Scientist: The target is a YwbE family protein from Desulfocurvibacter africanus: MQEHLKPNRCYSKPTKDMNVAFDNRKRDDCKPGRRVQIVLKQDQRTGRTVAGIIGQVLTSSPYHSRGIKVRLTDGRVGRVAHFEEDDAAKNHSS

The starting antibody Fv, with heavy (HC) and light (LC) chains each numbered sequentially: VH: EVQLQQPGPVLVKPGPSVKISCKASGFSITENVMHWVKQSHGKSLEWIGLVFPANGRAYYNQQFKGKATLTVDTSSSTAYMDLNSLTSEDSAVYYCTRTSEDNAALDVWGTGTTVTVSS VL: QIVLTQSPALMAASPGEKVTITCSVSSSSKSIRVHWYQQKSETSPKPWIYGASNLASGVPVRFSGSGSGTSYSLTISSMEAEDAATYYCQQSDGPYRTFGGGTKLEIK

Predicted starting complex, target first:
């Protein structure tokens, strides 16, 4: 959490819990099982994303400025750009 | 050169189990996802399951839960499939294969291991 | 639960003919991707088309793939003898994979 001792509570206002947006640059936010959009290596120049579920986190450091590198459960590798749990169009609690 | 090496044909009796190896060379197995596929003579390909070598997590086709167990030994760069309770219906060619990290297709295939369960 | 239905199961074509093989997926989602594999007798399958329409390395340009949702096809614009093989479609949906029943393509 900001953790160093800092709260995760973001003051730029996301909603919660569930109201707190996940950060694609923080390793701790990129948990296996989360739905994300990633940028594949071949798409880095366009920024095009593909959707999938995180199967494995590949970035070892707790932070990466370009996004945490992951392997999706379908095997593709790329850097997390968005979390689908942050999408306004998805209203899904589980 | 990227390869998946599997043993040659195996003849086994009904009842016990068989463990088939798949040795990776030319790439890091821990940076990949390893799959197993069954092909009975004259029949289609059937996906058995996959394993993530880095953490050992496996996902199975429901039809093969309880029949197949997928494991990896990262120190020897080898994936394994254990088939238990063998019957003649297990006679088939078994392939190991890996996922392309770029496009999710199964891009490298082993040469296959023919398992014959004798009656 | 997902079923891939290939049609036809068996066909033959003369050199130069256009060939179309179809693959129907029983349901679809955003995460489903469809791939095609070529398999010749006594050999392992080879990736042929990925993500519905992208040719794998080394695949001749006479092959193409198309489709979305529940309906996909593989087309050979002009049949050649070396194209005789069995073609399998496959879906990926997260970790899970399902193969179609295959289409055996023979040269006349």
């Amino acid at each position: 959490m900001q953790e160093h001792l800092k709260p995760n509570r973001c003051y730029s206002k996301p909603t919660k819990d569930m109201n707190v947006a996940f950060d694609n640059r923080k390793r701790d936010d990129c948990k296996p099982g989360r739905r994300v959009q990633i940028v594949l290596k071949q798409d880095q120049r366009t920024g095009r994303t593909v959707a999938g579920i995180i199967g494995q986190v590949l970035t070892s450091s707790p932070y990466h400025s370009r996004g945490i590198k992951v392997r999706l459960t379908d095997g593709r590798v790329g850097r997390v750009a968005h979390f689908e749990e942050d999408d306004a169009a998805k209203n899904h609690s589980s | 050169e990227v390869q998946l090496q599997q043993p040659g044909p195996v003849l086994v009796k009904p009842g016990p189990s068989v463990k088939i190896s798949c040795k990776a060379s030319g790439f890091s197995i821990t940076e990949n996802v390893m799959h197993w596929v069954k092909q009975s003579h004259g029949k289609s390909l059937e996906w058995i399951g996959l394993v993530f070598p880095a953490n050992g997590r496996a996902y199975y086709n429901q039809q093969f839960k309880g029949k197949a167990t997928l494991t990896v030994d990262t120190s020897s760069s080898t994936a394994y499939m254990d088939l238990n309770s063998l019957t003649s219906e297990d006679s088939a060619v078994y392939y190991c294969t890996r996922t392309s990290e770029d496009n999710a297709a199964l891009d490298v295939w082993g040469t296959g291991t023919t398992v014959t369960v004798s009656s | 639960q997902i079923v891939l239905t290939q049609s036809p199961a068996l066909m033959a074509a003369s050199p130069g003919e256009k060939v179309t093989i179809t693959c129907s997926v029983s349901s679809s989602s955003k995460s489903i991707r469809v791939h095609w594999y070529q398999q010749k007798s006594e050999t392992s399958p080879k990736p042929w088309i990925y993500g519905a329409s992208n040719l794998a390395s080394g695949v001749p340009v006479r092959f193409s793939g198309s489709g979305s949702g529940t309906s996909y096809s593989l087309t050979i614009s002009s049949m050649e003898a070396e194209d005789a093989a069995t073609y399998y479609c496959q879906q990926s949906d997260g970790p899970y994979r399902t193969f179609g029943g295959g289409t055996k393509l023979e040269i006349k």

Colleague: All structures and effects on binding here are computed predictions, not measurements.

Scientist: What happens in the first trial, HC N32Y with LC S92N?

Colleague: The pair is expected to help and becomes the reference. HC Y32 only grazes target R71, as the asparagine does, while LC N92 comes just within reach of target D74. HC F52 also gains packing against target Q56, which may matter, but neither mutation can be credited alone.

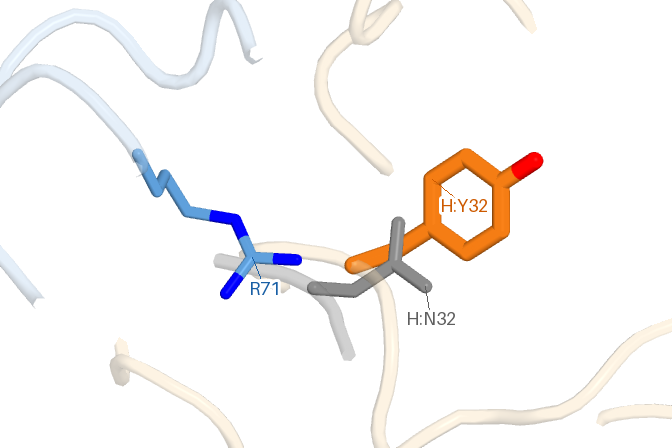
HC N32Y beside target R71, with the old side chain in gray, the new one in orange and target residues in blue. The close-ups each come from a single predicted structure, whose polar contacts are dashed; only those that persist from model to model count as bonds in the text.

Scientist: What about HC F52K with LC P95Y?

Colleague: That ranks far lower, and the reference stands. In it, HC F52 lies against target G55, Q56, R71 and T73, and LC P95 against T73. The variant has no reliable placement. Trading a ring for a positive charge beside target R71 could be responsible, as could replacing the compact proline.

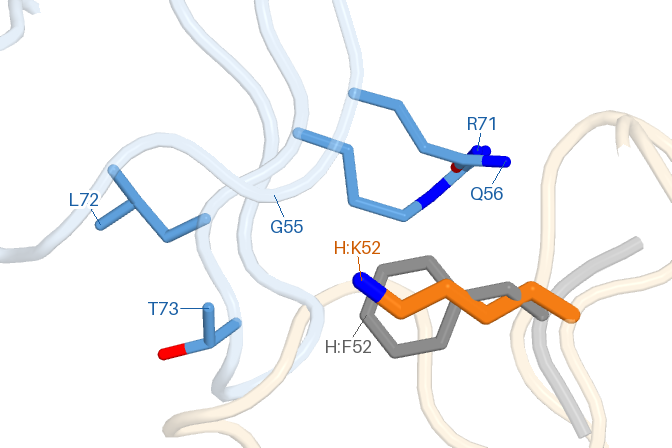
HC F52K laid onto the earlier design's pose, near target G55, Q56, R71 and T73.

Scientist: And HC T99A with HC A104G?

Colleague: This trial ranks higher, giving a new reference. HC T99 rests on target G75, and HC A104 on target D74 and R76, whereas the smaller replacements only brush that stretch. Perhaps trimming lets CDR-H3 settle more comfortably, though the contacts themselves show no gain.

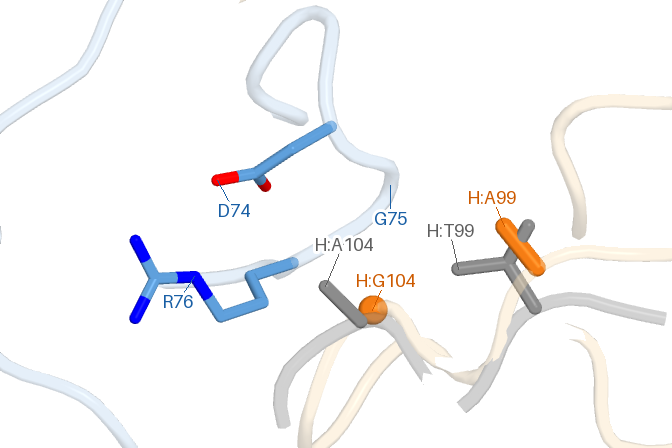
HC T99A and A104G beside target D74, G75 and R76.

Scientist: How does HC E101D with LC G94Y fare?

Colleague: It is expected to hurt badly, so it is dropped. HC D101 keeps the backbone hydrogen bond with target V77 but loses the glutamate's packing there and its salt bridge to target R71, presumably because aspartate is shorter. LC Y94 adds a hydrogen bond to target R35 and packs from A51 to I53, which either fails to compensate or adds strain.

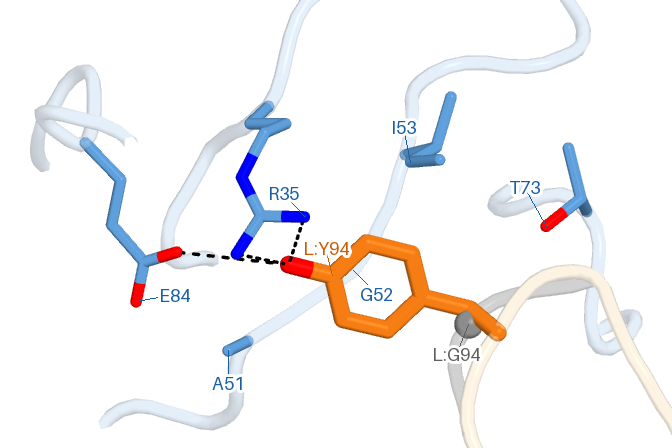
LC G94Y near target R35, A51, G52 and I53, with the old binder laid onto the new pose.

Scientist: What do HC A99N and LC N92Y do?

Colleague: They rank lower and are left out. HC N99 hydrogen-bonds to the backbone of target D74 and packs against G75, while LC Y92 leans on D74. Both touch more than their predecessors, so this target loop may have little room for extra bulk.

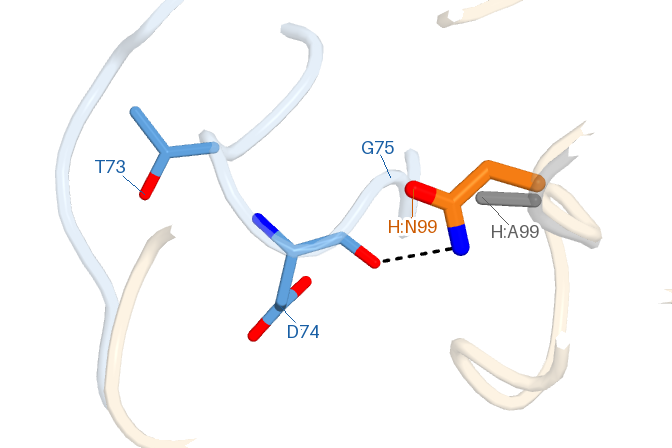
HC A99N beside target T73, D74 and G75.

Scientist: And HC Y32F with HC D102G?

Colleague: The pair is expected to hurt, and the reference stays. HC 32 still skims target R71, and HC 102 still skims target L40, Q42 and R76. Losing a hydroxyl or a negative charge could matter, but the contacts don't explain the drop.

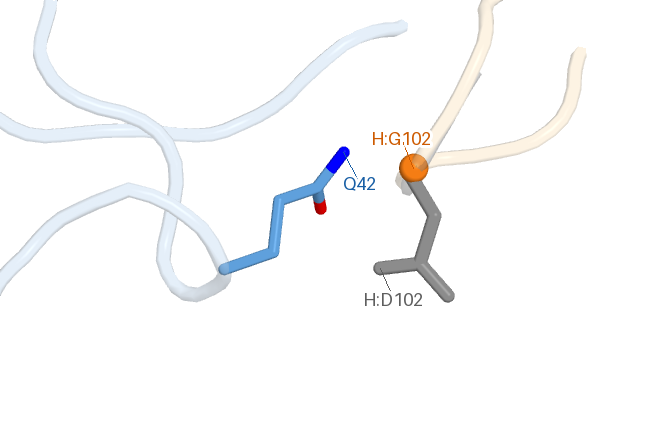
HC D102G near target Q42.

Scientist: What comes of HC R57I with LC R33K?

Colleague: They are expected to help, and both enter the reference. HC I57 packs against target P32, which the arginine only grazes. LC R33 presses a positive charge against target R76, whereas LC K33 makes no lasting contact. HC A54 also gains packing on target Q56, and LC I32 on target D74 and R76. A better nonpolar fit and less repulsion are both plausible reasons.

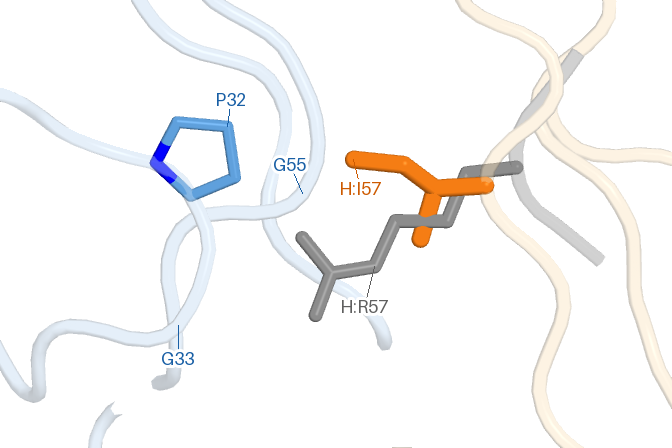
HC R57I beside target P32, G33 and G55.

Scientist: What about LC K30D with LC D93H?

Colleague: The ranking is about level, so neither is kept. LC D30 forms a new salt bridge with target R35, and LC S31 gains hydrogen bonds to target R76 and the A51 backbone. LC 93 stays clear of the target. The new polar bonds may merely repay the cost of displacing water.

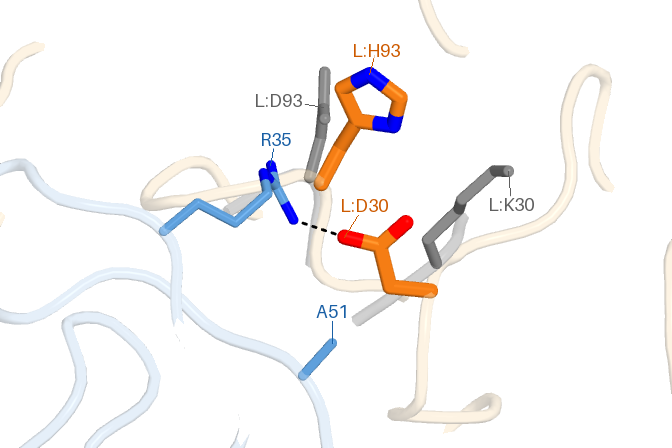
LC K30D and D93H, with target R35 and A51.

Scientist: And HC Y32W with HC F52S?

Colleague: That ranks far lower and is discarded. No dependable pose emerges. Serine cannot cover the target patch around Q56 and R71 as HC F52 does, a likely cause, although the larger ring at HC 32 could contribute.

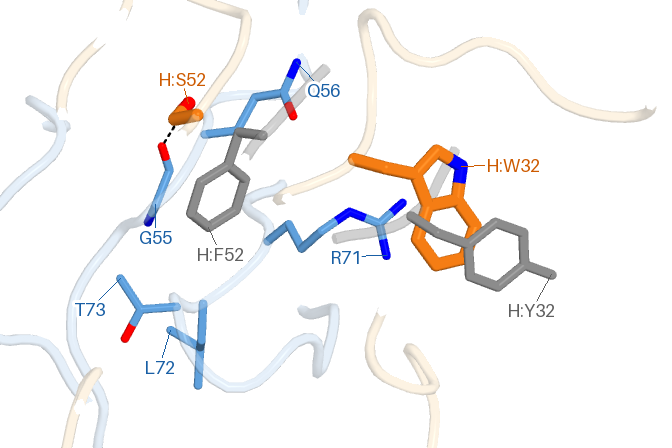
HC F52S and Y32W, with target G55, Q56, R71 and T73.

Scientist: How about HC E31D with HC F52L?

Colleague: Little change is expected, and the reference holds. HC D31 retains the hydrogen bond to target R71, which uses the binder's backbone. HC L52 keeps only target G55 among the ring's partners, while HC V33 gains packing on target G75. A medium-sized hydrophobic residue seems tolerable at HC 52.

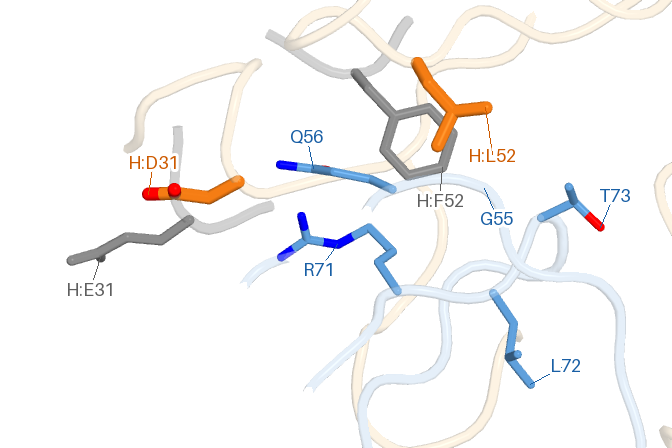
HC F52L and E31D, with target G55, Q56, R71 and T73.

Scientist: What does HC I57R with HC N103D give?

Colleague: A much lower ranking, so both are set aside. The restored HC R57 packs on target P32, as isoleucine does. HC D103 grazes target D74 as well as R76, possibly bringing like charges together. Such small contact changes leave the size of the fall unexplained.

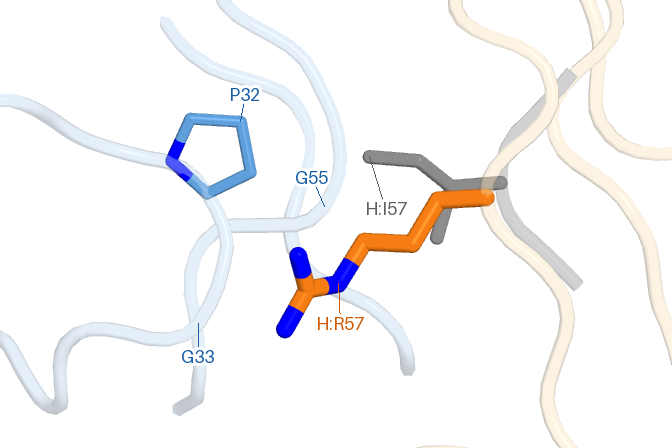
HC I57R beside target P32, G33 and G55.

Scientist: And HC Y32H with HC Y59F?

Colleague: These are expected to hurt and are not retained. HC H32 remains marginal to target R71, but HC F59 loses the tyrosine's contact with target T73. HC A54 and I57 also come off target Q56 and P32, suggesting that the hydroxyl may help seat CDR-H2.

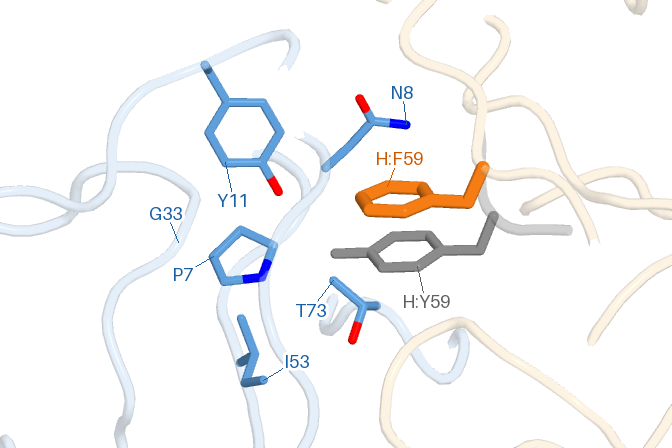
HC Y59F near target G33, I53 and T73.

Scientist: What about HC S100N with LC Y96T?

Colleague: They rank about the same, leaving the reference unchanged. HC 100 lightly touches target G75 and R76 either way, and LC 96 has no consistent contact, which fits a neutral result.

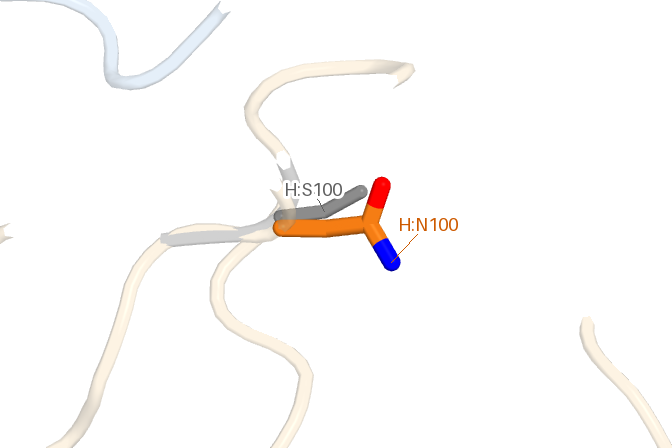
HC S100N, with no target residue close enough to be drawn.

Scientist: How do HC F52Q and HC N55Q fare?

Colleague: They are expected to hurt greatly and are rejected. HC Q52 packs only on target G55. HC Q55 loses the asparagine's hydrogen bond to the G55 backbone and rests on target P32 instead. The pose shifts, HC I57 and LC I32 lose their packing, and LC K33 approaches target R76. Leucine keeps the same lone partner at HC 52 without such a fall, so polarity there or the lost bond may be the problem.

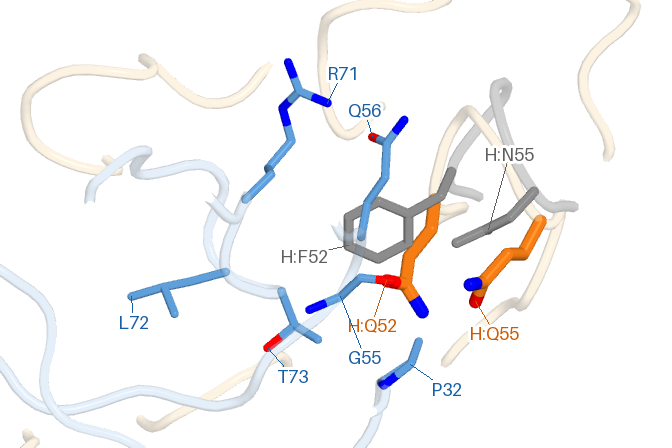
HC F52Q and N55Q, with target P32, G55, Q56 and R71.

Scientist: And HC Y32F with HC N55K?

Colleague: The variant ranks lower, so the reference remains. HC F32 still grazes target R71, while HC K55 gives up the bond to target G55. The pose moves, HC A54, I57 and Y59 lose their packing, and LC K33 nears target R76. HC D102 gains a backbone hydrogen bond to target Q42. Both trials replacing HC N55 shift the binder, hinting that it is an anchor.

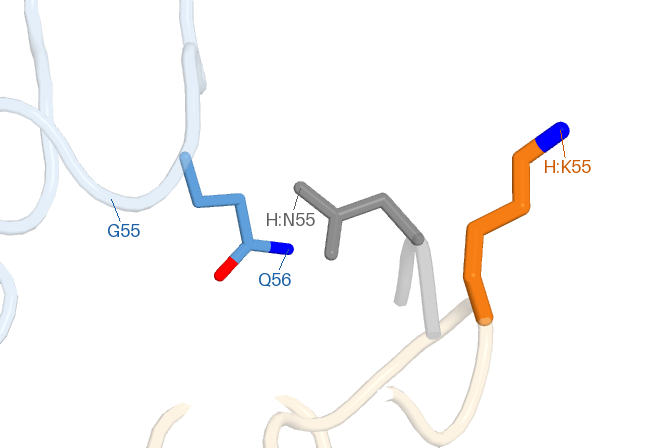
HC N55K beside target G55 and Q56.

Scientist: What happens with HC F52W and LC I32R?

Colleague: They rank far lower and are not adopted. The binder's position becomes too uncertain to assign contacts. Tryptophan may overfill the HC F52 site, and arginine would put a positive charge where LC I32 packs against target D74 and R76.

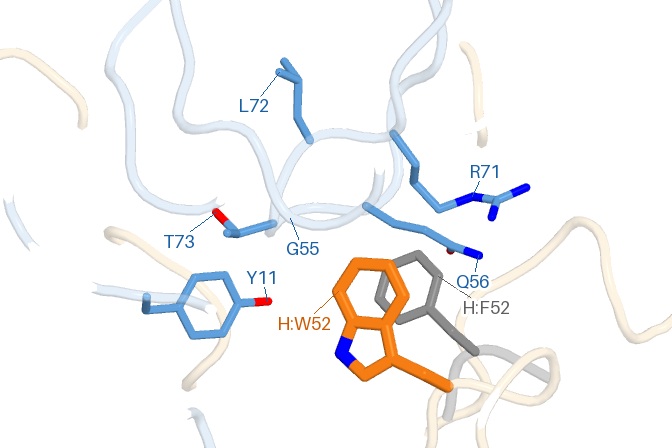
HC F52W near target G55, Q56, R71 and T73.

Scientist: Which design ranks highest overall?

Colleague: The one carrying HC N32Y, R57I, T99A and A104G with LC R33K and S92N. It ranks far above the start, with a confidently predicted interface: VH: EVQLQQPGPVLVKPGPSVKISCKASGFSITEYVMHWVKQSHGKSLEWIGLVFPANGIAYYNQQFKGKATLTVDTSSSTAYMDLNSLTSEDSAVYYCTRASEDNGALDVWGTGTTVTVSS VL: QIVLTQSPALMAASPGEKVTITCSVSSSSKSIKVHWYQQKSETSPKPWIYGASNLASGVPVRFSGSGSGTSYSLTISSMEAEDAATYYCQQNDGPYRTFGGGTKLEIK

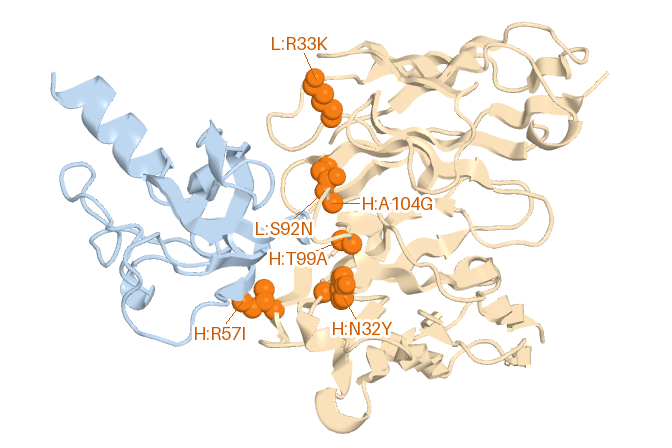
The whole final complex, with the target in pale blue, the binder in pale orange and side chains that differ from the start as orange spheres.

Scientist: So what does this target want from a binder?

Colleague: Although paired mutations blur individual effects, the predictions favor a hydrophobic residue at HC 52, phenylalanine or perhaps leucine, facing target G55. Around it, they favor HC N55 bonding to that backbone, HC I57 on target P32, and HC Y59 and LC P95 on target T73. HC E101 supplies an acid long enough to reach target R71 while pairing with the V77 backbone. Along target D74 to R76, the preference is for small residues at HC 99 and 104, nonpolar packing from LC I32, and LC R97's bond to the D74 backbone. Tyrosine is the safest choice at HC 32, for unclear reasons. The predictions disfavor polar or oversized residues at HC 52, crowding around target D74 and G75, and positive charge close to target R76.